Mutating a minibinder against a DUF3151 domain-containing protein

Target, DUF3151 domain-containing protein: MADSTPSLDASNLLGVPPTLLPEDHPDTEVAAALEADGDPRDLAARFPHSSLVWAELARDALADDDVIAAYAYARTGYHRGLDALRRAGWRGQGPIPASHAPNRGFLRALALLGETSRRIGDEEEAERVRAFLREADPSLVD

Starting binder: MNFDEYSSEEVKRAAKLINKIKKEKGPDNAMLLKRHLKKVVEGKDSAEDLYSYLRLFMSKDEADEVIKIALELKEEQ

Co-folded model of the target and the binder:
């Protein structure tokens, strides 16, 4: 039974503290390489634990109308981010704020998982993702 | 695409918006904005798909402005 000592703030109705990925999360190196016009496919091989690189592959696949590839890439980035979040103390609930830059790659991958799920007709998964985004950072849900 | 190469009013507006995002939301978000704006201008992405992605790090008004600029720049090519 996982029982952390929760804290309350305005963004956390459940009293669970926010999860913050470390500043040395691989997304930082990936972002620098993307700025230098690095190929996201090569970067995914070099930094497979980055959520950002998989989110960018998903976005590029959507630009090519390859929704199934986009879905697969988004799910990969989502699960790599879950692994990193669990190492950072996430217990399956609570805020994952977008204001914290290292968290953003995971949130991008999660949002793309929702969009690609909707496009393939998996409405149950799309709604699960929307609920997850709302708990992680309500500002990301329209 | 190098925004310095266009020299139009739309390029100046794009550069100003990218710089604003850099200052307010961080260099990672500015880099991603630049990367994806380039793709829409080059016809390699649609403005519709870009909007929801931009909303991850900018306001509705900011995302709307990016899309407007992207479409104007695309028309100038």
């Amino acid at each position: 039974m996982a029982d952390s000592t929760p804290s309350l703030d305005a963004s956390n109705l459940l009293g669970v503290p926010p999860t913050l990925l470390p500043e040395d999360h691989p997304d930082t190196e990936v972002a620098a390489a993307l700025e230098a016009d690095g190929d996201p496919r090569d970067l995914a091989a070099r930094f497979p634990h980055s959520s950002l690189v998989w989110a960018e592959l998903a976005r590029d696949a959507l630009a090519d109308d390859d929704v199934i590839a986009a879905y697969a890439y988004a799910r990969t980035g989502y699960h790599r981010g879950l692994d990193a979040l669990r190492r950072a103390g996430w217990r399956g609930q609570g805020p994952i704020p977008a204001s914290h830059a290292p968290n953003r790659g995971f949130l991008r991958a999660l949002a793309l998982l929702g969009e690609t799920s909707r496009r393939i007709g998996d409405e149950e998964e799309a709604e699960r993702v929307r609920a997850f985004l709302r708990e992680a950072d309500p500002s990301l849900v329209d | 695409m190098n925004f310095d190469e266009y020299s139009s009013e739309e390029v100046k507006r794009a550069a100003k918006l990218i710089n604003k995002i850099k200052k307010e939301k961080g260099p990672d978000n500015a880099m991603l904005l630049k990367r994806h704006l380039k793709k829409v201008v080059e016809g390699k992405d649609s403005a519709e798909d870009l909007y929801s992605y931009l909303r991850l790090f900018m306001s509705k008004d900011e995302a709307d402005e990016v899309i407007k600029i992207a479409l104007e720049l695309k028309e100038e090519q």

All structures here are computed, so every effect on binding is a prediction rather than a measurement.

Design 1, H36R/S46A, is predicted to be strongly deleterious relative to the starting binder, the initial reference. Binder His36 hydrogen-bonds to target Glu56 and rests against target Arg59, which Ser46 only grazes. The mutant has no reliable placement. Arginine may be repelled by target Arg59, though the two mutations are not separated.

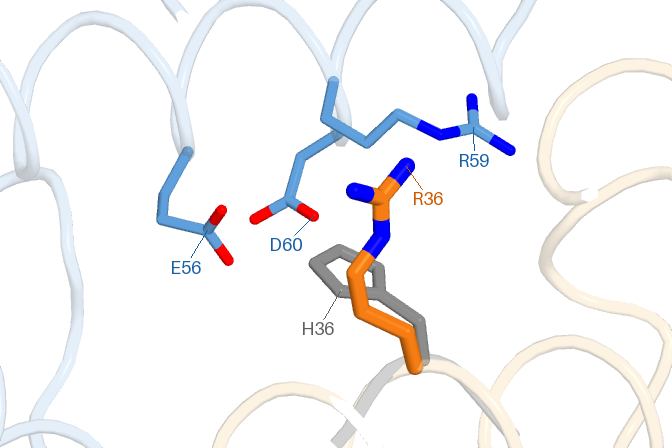
H36R overlaid on the reference pose, with the old side chain gray, the new one orange and target Glu56, Arg59 and Asp60 blue. The close-ups each come from a single predicted structure, whose polar contacts are dashed; the text counts only contacts that most of the models share.

Design 2, D28P/L37I, greatly reduces predicted binding. Binder Asp28 forms a salt bridge with target Arg104, while Leu37 makes no lasting target contact. No dependable complex emerges. Proline removes the charge and may also disturb the binder's second helix.

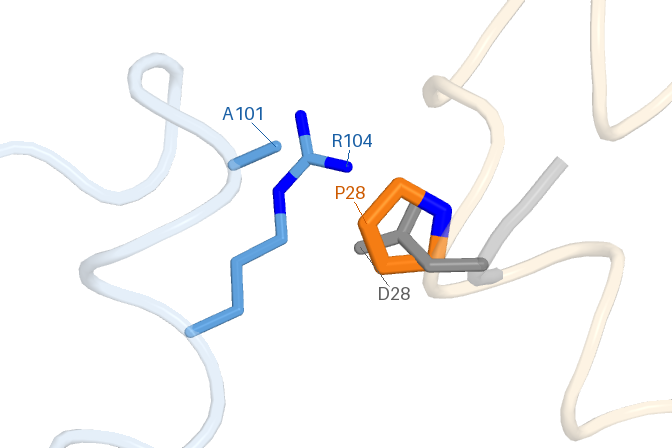
D28P beside target Ala101 and Arg104.

With D45Q/L56D in design 3, the modelled interaction gets much weaker. Binder loop residue Asp45 pairs with target Arg59, and Leu56, in the third helix, lies against target Arg108 and Ala111. The mutant's position is uncertain, plausibly because it gives up a salt bridge and puts charge on a nonpolar contact.

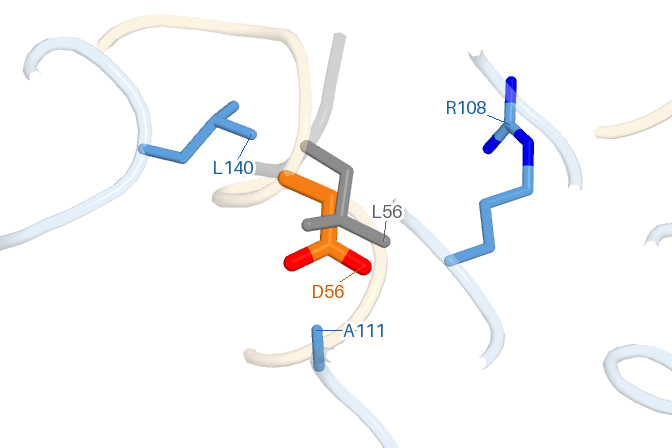
L56D overlaid on the reference pose near target Arg108, Ala111 and Leu140.

Design 4, L32T/R35F, is predicted to be strongly deleterious. Binder Leu32 sits against target Glu56 and Arg108, and Arg35 bridges target Glu56 and Asp60. Phenylalanine cannot replace those ion pairs, and threonine offers less nonpolar surface; either could explain why no convincing binding mode appears.

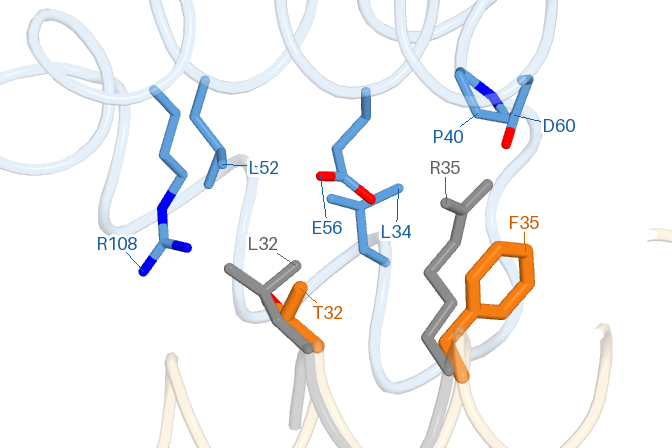
L32T/R35F overlaid on the reference pose near target Glu56, Asp60 and Arg108.

Predicted binding falls sharply in design 5, D28Y/L56M/F57E. The reference holds target Arg104 through Asp28 and covers target Arg108 with Leu56 and Phe57. All three contact residues change together and the mutant cannot be placed reliably, leaving the cause unresolved.

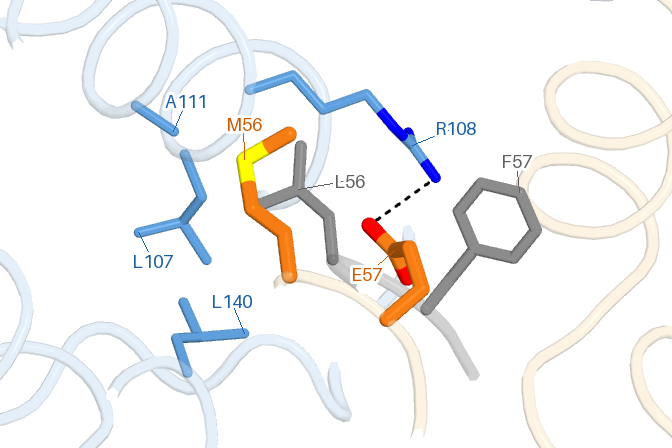
L56M/F57E beside target Leu107, Arg108, Ala111 and Leu140.

Design 6, K39F/D45W, makes the modelled interaction far weaker. Binder Lys39 pairs with target Asp60, and binder Asp45 with target Arg59. The aromatic replacements yield no trustworthy complex, suggesting that bulk does not substitute for these complementary charges.

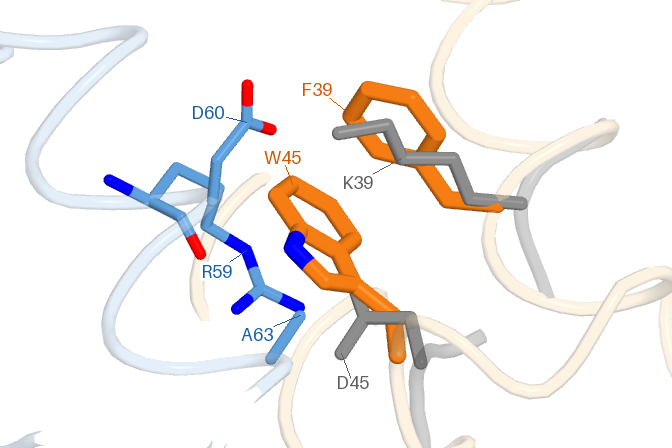
K39F/D45W overlaid on the reference pose near target Arg59, Asp60 and Ala63.

Design 7, D28W/D49Q, is predicted to be highly deleterious. The binder's two aspartates form salt bridges with target Arg104 and Arg119, respectively. Neither replacement is charged, which may be why the model finds no secure arrangement.

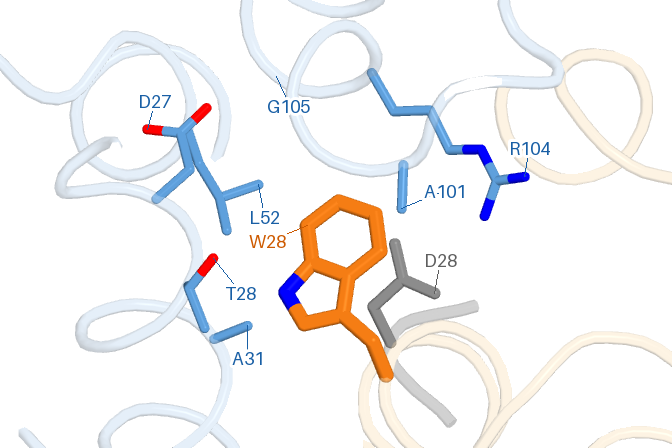
D28W near target Ala31, Leu52, Ala101 and Arg104.

Design 8, N29T/L54Q, improves predicted binding and becomes the reference. Binder Asn29 hydrogen-bonds to target Arg108, whereas Thr29 only brushes target Arg104 and Arg108. Neither residue at binder position 54 contacts the target consistently. The benefit may be indirect, since binder Phe57 gains packing against target Ala98, Arg104 and Leu140.

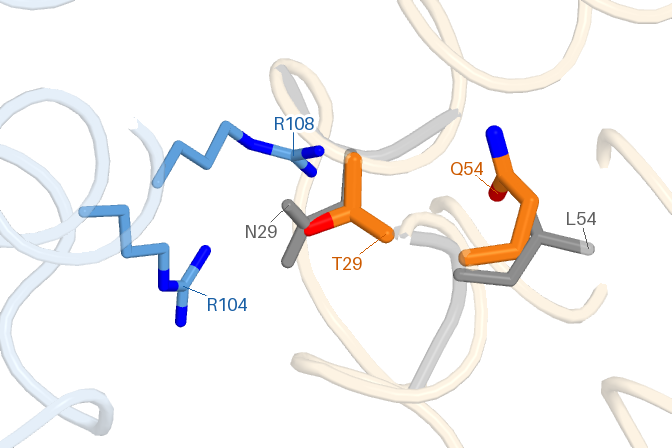
N29T/L54Q with target Arg104 and Arg108.

In design 9, R35D/K44L, the modelled interaction gets much weaker. Binder Lys44 scarcely reaches target Ala63, but Arg35 pairs with target Glu56 and Asp60. No reliable complex remains, and charge reversal beside those acids is the likelier cause.

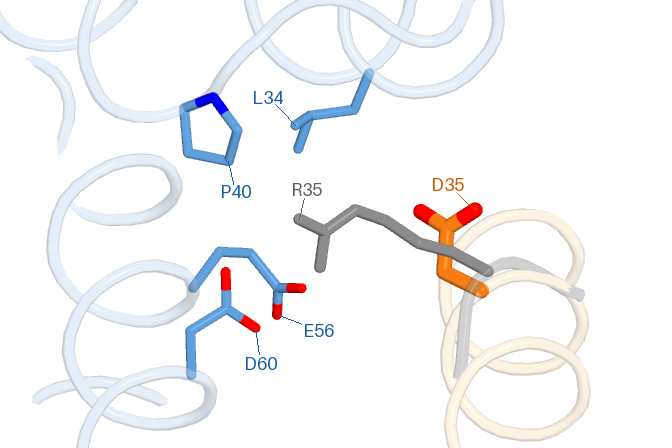
R35D overlaid on the reference pose near target Leu34, Glu56 and Asp60.

Design 10, D45Q/Y53D, reduces predicted binding. Binder Gln45 trades a salt bridge with target Arg59 for a hydrogen bond to its backbone. Binder Asp53 gains salt bridges with target Arg59 and Arg108 but loses tyrosine's hydrogen bond to target Glu56. The links from Arg35 to target Asp60 and from His36 to target Glu56 also break, and the new ion pairs apparently do not compensate.

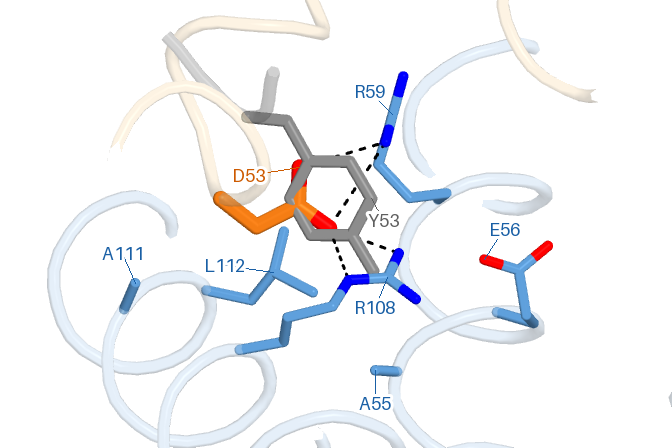
Y53D among target Glu56, Arg59, Arg108 and Leu112.

Design 11, L32V/R55K/F57M, is predicted to be beneficial and is carried forward. Binder Val32 keeps contact with target Arg108 but not target Glu56, and Lys55 loses arginine's faint contact with target Asp142. Binder Met57 covers less than phenylalanine, retaining target Arg104 and Arg108. These losses do not explain the improvement, but elsewhere binder Lys34 gains a salt bridge with target Glu35, and His36 gains packing against target Glu56.

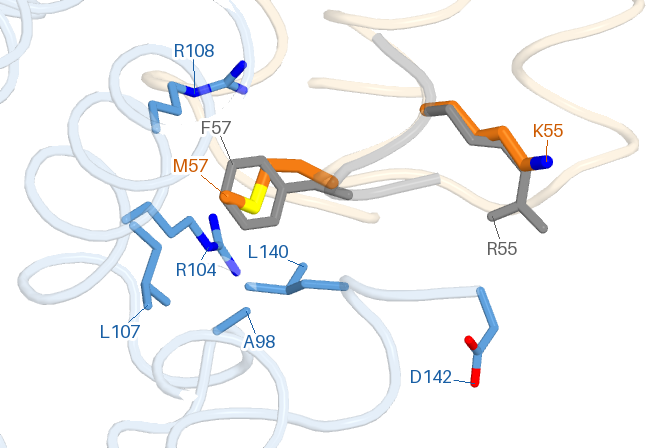
R55K/F57M near target Arg104, Arg108, Leu140 and Asp142.

Design 12, D28Y/Y53W/L56I, greatly reduces predicted binding. Binder Tyr28 lies against target Ala31, Leu52 and Arg104 without the former salt bridge. Binder Trp53 lacks the hydrogen bond to target Glu56, and Ile56 meets target Leu140 instead of Ala111. The whole binder shifts, perhaps to accommodate the larger rings.

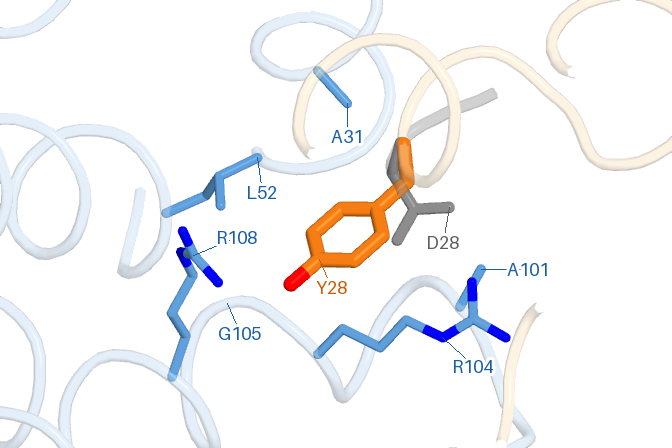
D28Y near target Ala31, Leu52 and Arg104.

The modelled interaction is far weaker in design 13, R35L/K39G/D45E. Binder Arg35 and Lys39 supply the positive charges facing target Glu56 and Asp60, and both are removed. That probably accounts for the uncertain placement, although lengthening binder Asp45 could also disrupt its pairing with target Arg59.

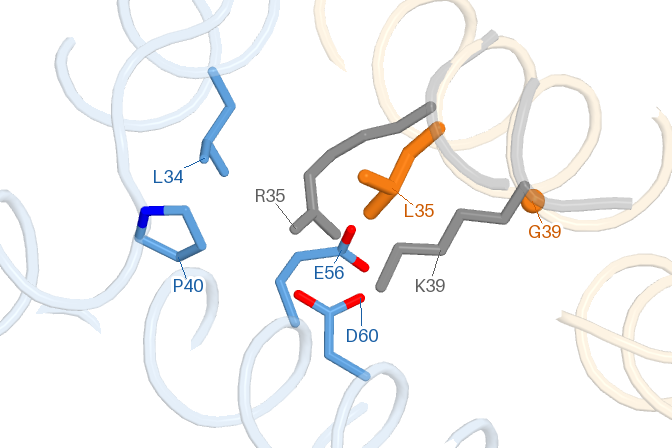
R35L/K39G overlaid on the reference pose near target Glu56 and Asp60.

Design 14, D49A/Y53N, is predicted to be strongly deleterious. Binder Asp49 pairs with target Arg59 in this reference, while alanine makes no stable contact. Binder Asn53 hydrogen-bonds to target Arg59 but seems too short to keep tyrosine's contacts with target Glu56, Arg108 and Leu112. Binder Asp45 also loses its salt bridge.

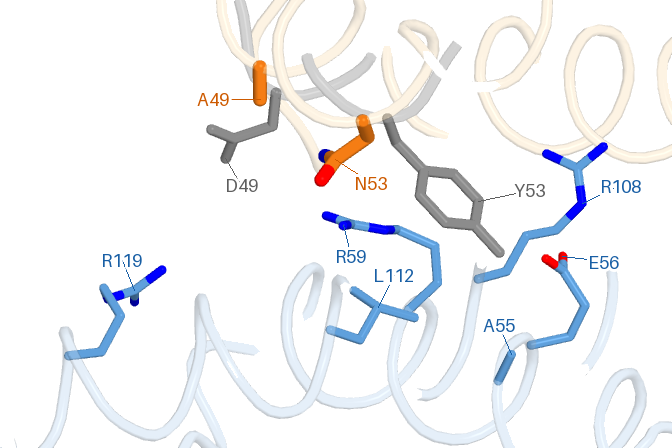
D49A/Y53N near target Glu56, Arg59, Leu112 and Arg119.

Design 15, T29Q/K39Y/M57V, sharply reduces predicted binding. The hydrogen bond from binder position 29 moves from target Arg104 to Arg108. Binder Tyr39 offers target Asp60 a hydrogen bond in place of a salt bridge, and Val57 hardly reaches target Arg108. Lost charge pairing and lost packing may both contribute.

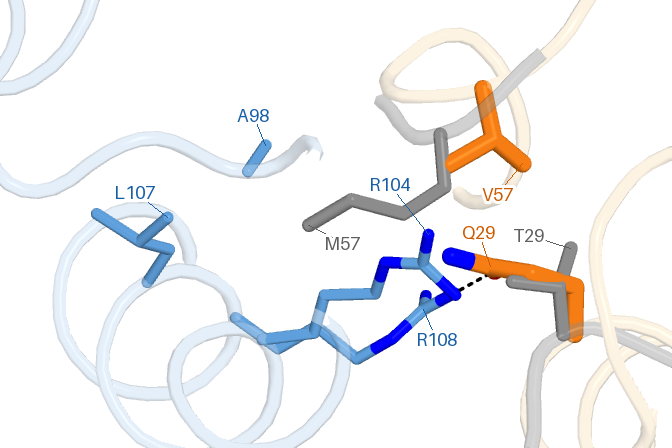
T29Q/M57V near target Ala98, Arg104, Leu107 and Arg108.

With L50F/M57F, the modelled interaction gets stronger, making design 16 the reference. Restored binder Phe57 adds target Ala98, Leu107 and Leu140 to methionine's contacts with target Arg104 and Arg108. Its ring plausibly fills this patch better. Binder Phe50 only skims target Arg59, where leucine has no consistent contact, but its contribution cannot be excluded.

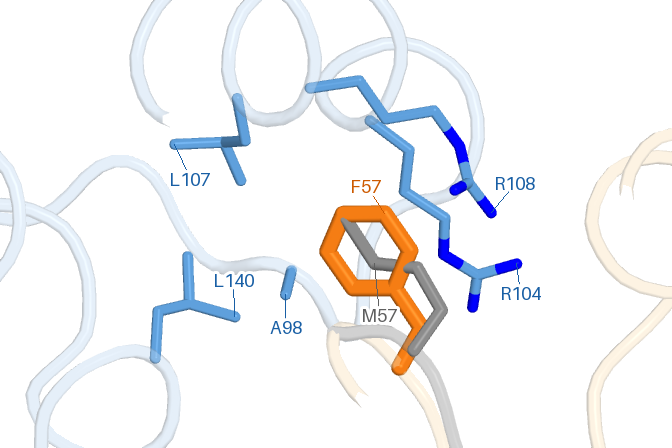
M57F among target Ala98, Arg104, Leu107, Arg108 and Leu140.

Design 17, V32M/K39H, is predicted to be highly deleterious. Binder Met32 keeps valine's contact with target Arg108 and spreads across target Ala31, Leu34, Leu52 and Glu56. However, the shorter, mostly neutral His39 loses the salt bridge to target Asp60. The added packing either fails to offset that loss or is itself unfavorable.

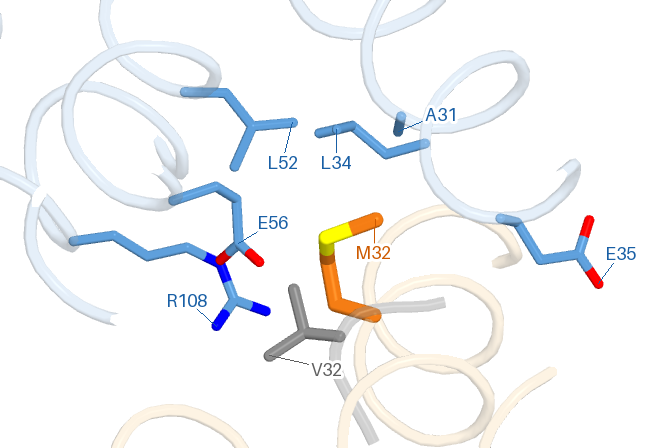
V32M near target Ala31, Leu34, Leu52, Glu56 and Arg108.

Predicted binding is much reduced in design 18, D49L/Y53N/F57Y. Binder Leu49 touches target Leu62 instead of pairing with target Arg119. Binder Asn53 loses the hydrogen bond to target Glu56 and most of its packing, while Tyr57 retains only target Arg108. The third helix thus appears to loosen at several points.

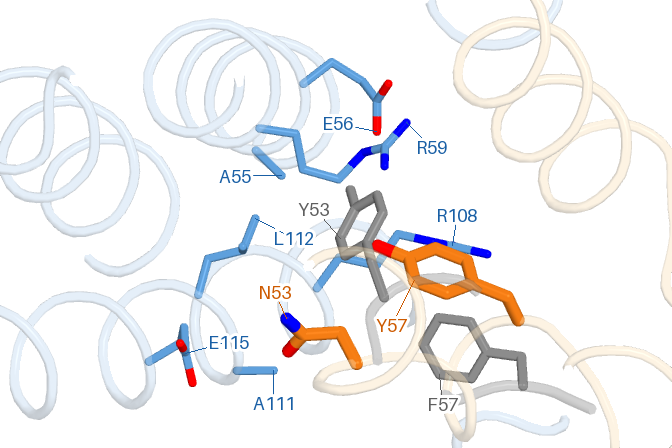
Y53N/F57Y near target Glu56, Arg108, Ala111 and Leu112.

In design 19, V32N/F57Y, the modelled interaction gets far weaker. Binder Asn32 adds hydrogen bonds to target Glu56 and Arg108. Binder Tyr57 bonds to the backbone of target Arg104 but loses target Leu107 and Leu140. Burying these polar groups may cost more than their hydrogen bonds return.

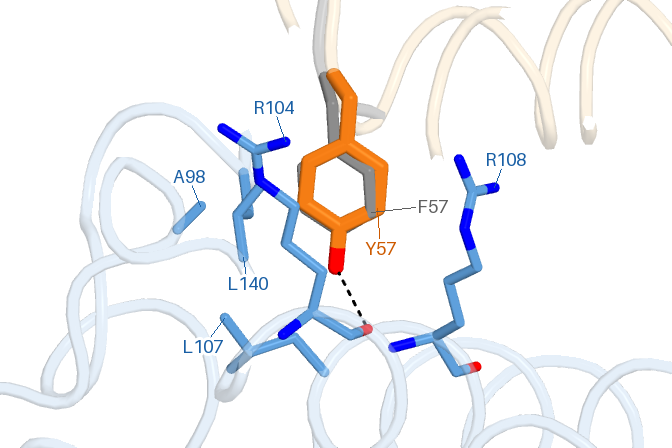
F57Y among target Ala98, Arg104, Leu107, Arg108 and Leu140.

Design 16 is the best overall, with predicted binding greatly improved over the start. It carries N29T/L32V/L50F/L54Q/R55K, with position 57 back to phenylalanine.

Final binder: MNFDEYSSEEVKRAAKLINKIKKEKGPDTAMVLKRHLKKVVEGKDSAEDFYSYQKLFMSKDEADEVIKIALELKEEQ

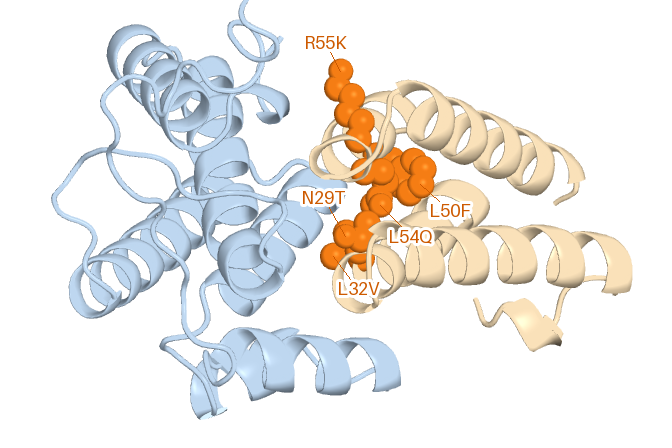
The final complex, with the target pale blue, the binder pale orange and side chains that differ from the start as orange spheres.

For this target, the predictions favor matched charges. On the binder, that means basic Arg35 and Lys39 facing the target's Glu56/Asp60 patch, and acidic Asp28, Asp45 and Asp49 facing target Arg104, Arg59 and Arg119. Binder Lys34 and Lys55 add salt bridges to target Glu35 and Asp142 in the final model.

They also favor binder His36 and Tyr53, which combine packing with hydrogen bonds to target Glu56, and nonpolar side chains at binder positions 31, 32, 56 and 57. Met31 covers target Ala31 and Leu34, while Val32, Leu56 and Phe57 surround target Arg108, with the ring reaching target Leu107 and Leu140. Because mutations always come in groups, these individual preferences are inferences. The predictions argue against removing or reversing the paired charges, replacing binder Tyr53, or making binder positions 32, 56 and 57 polar, even when new contacts appear.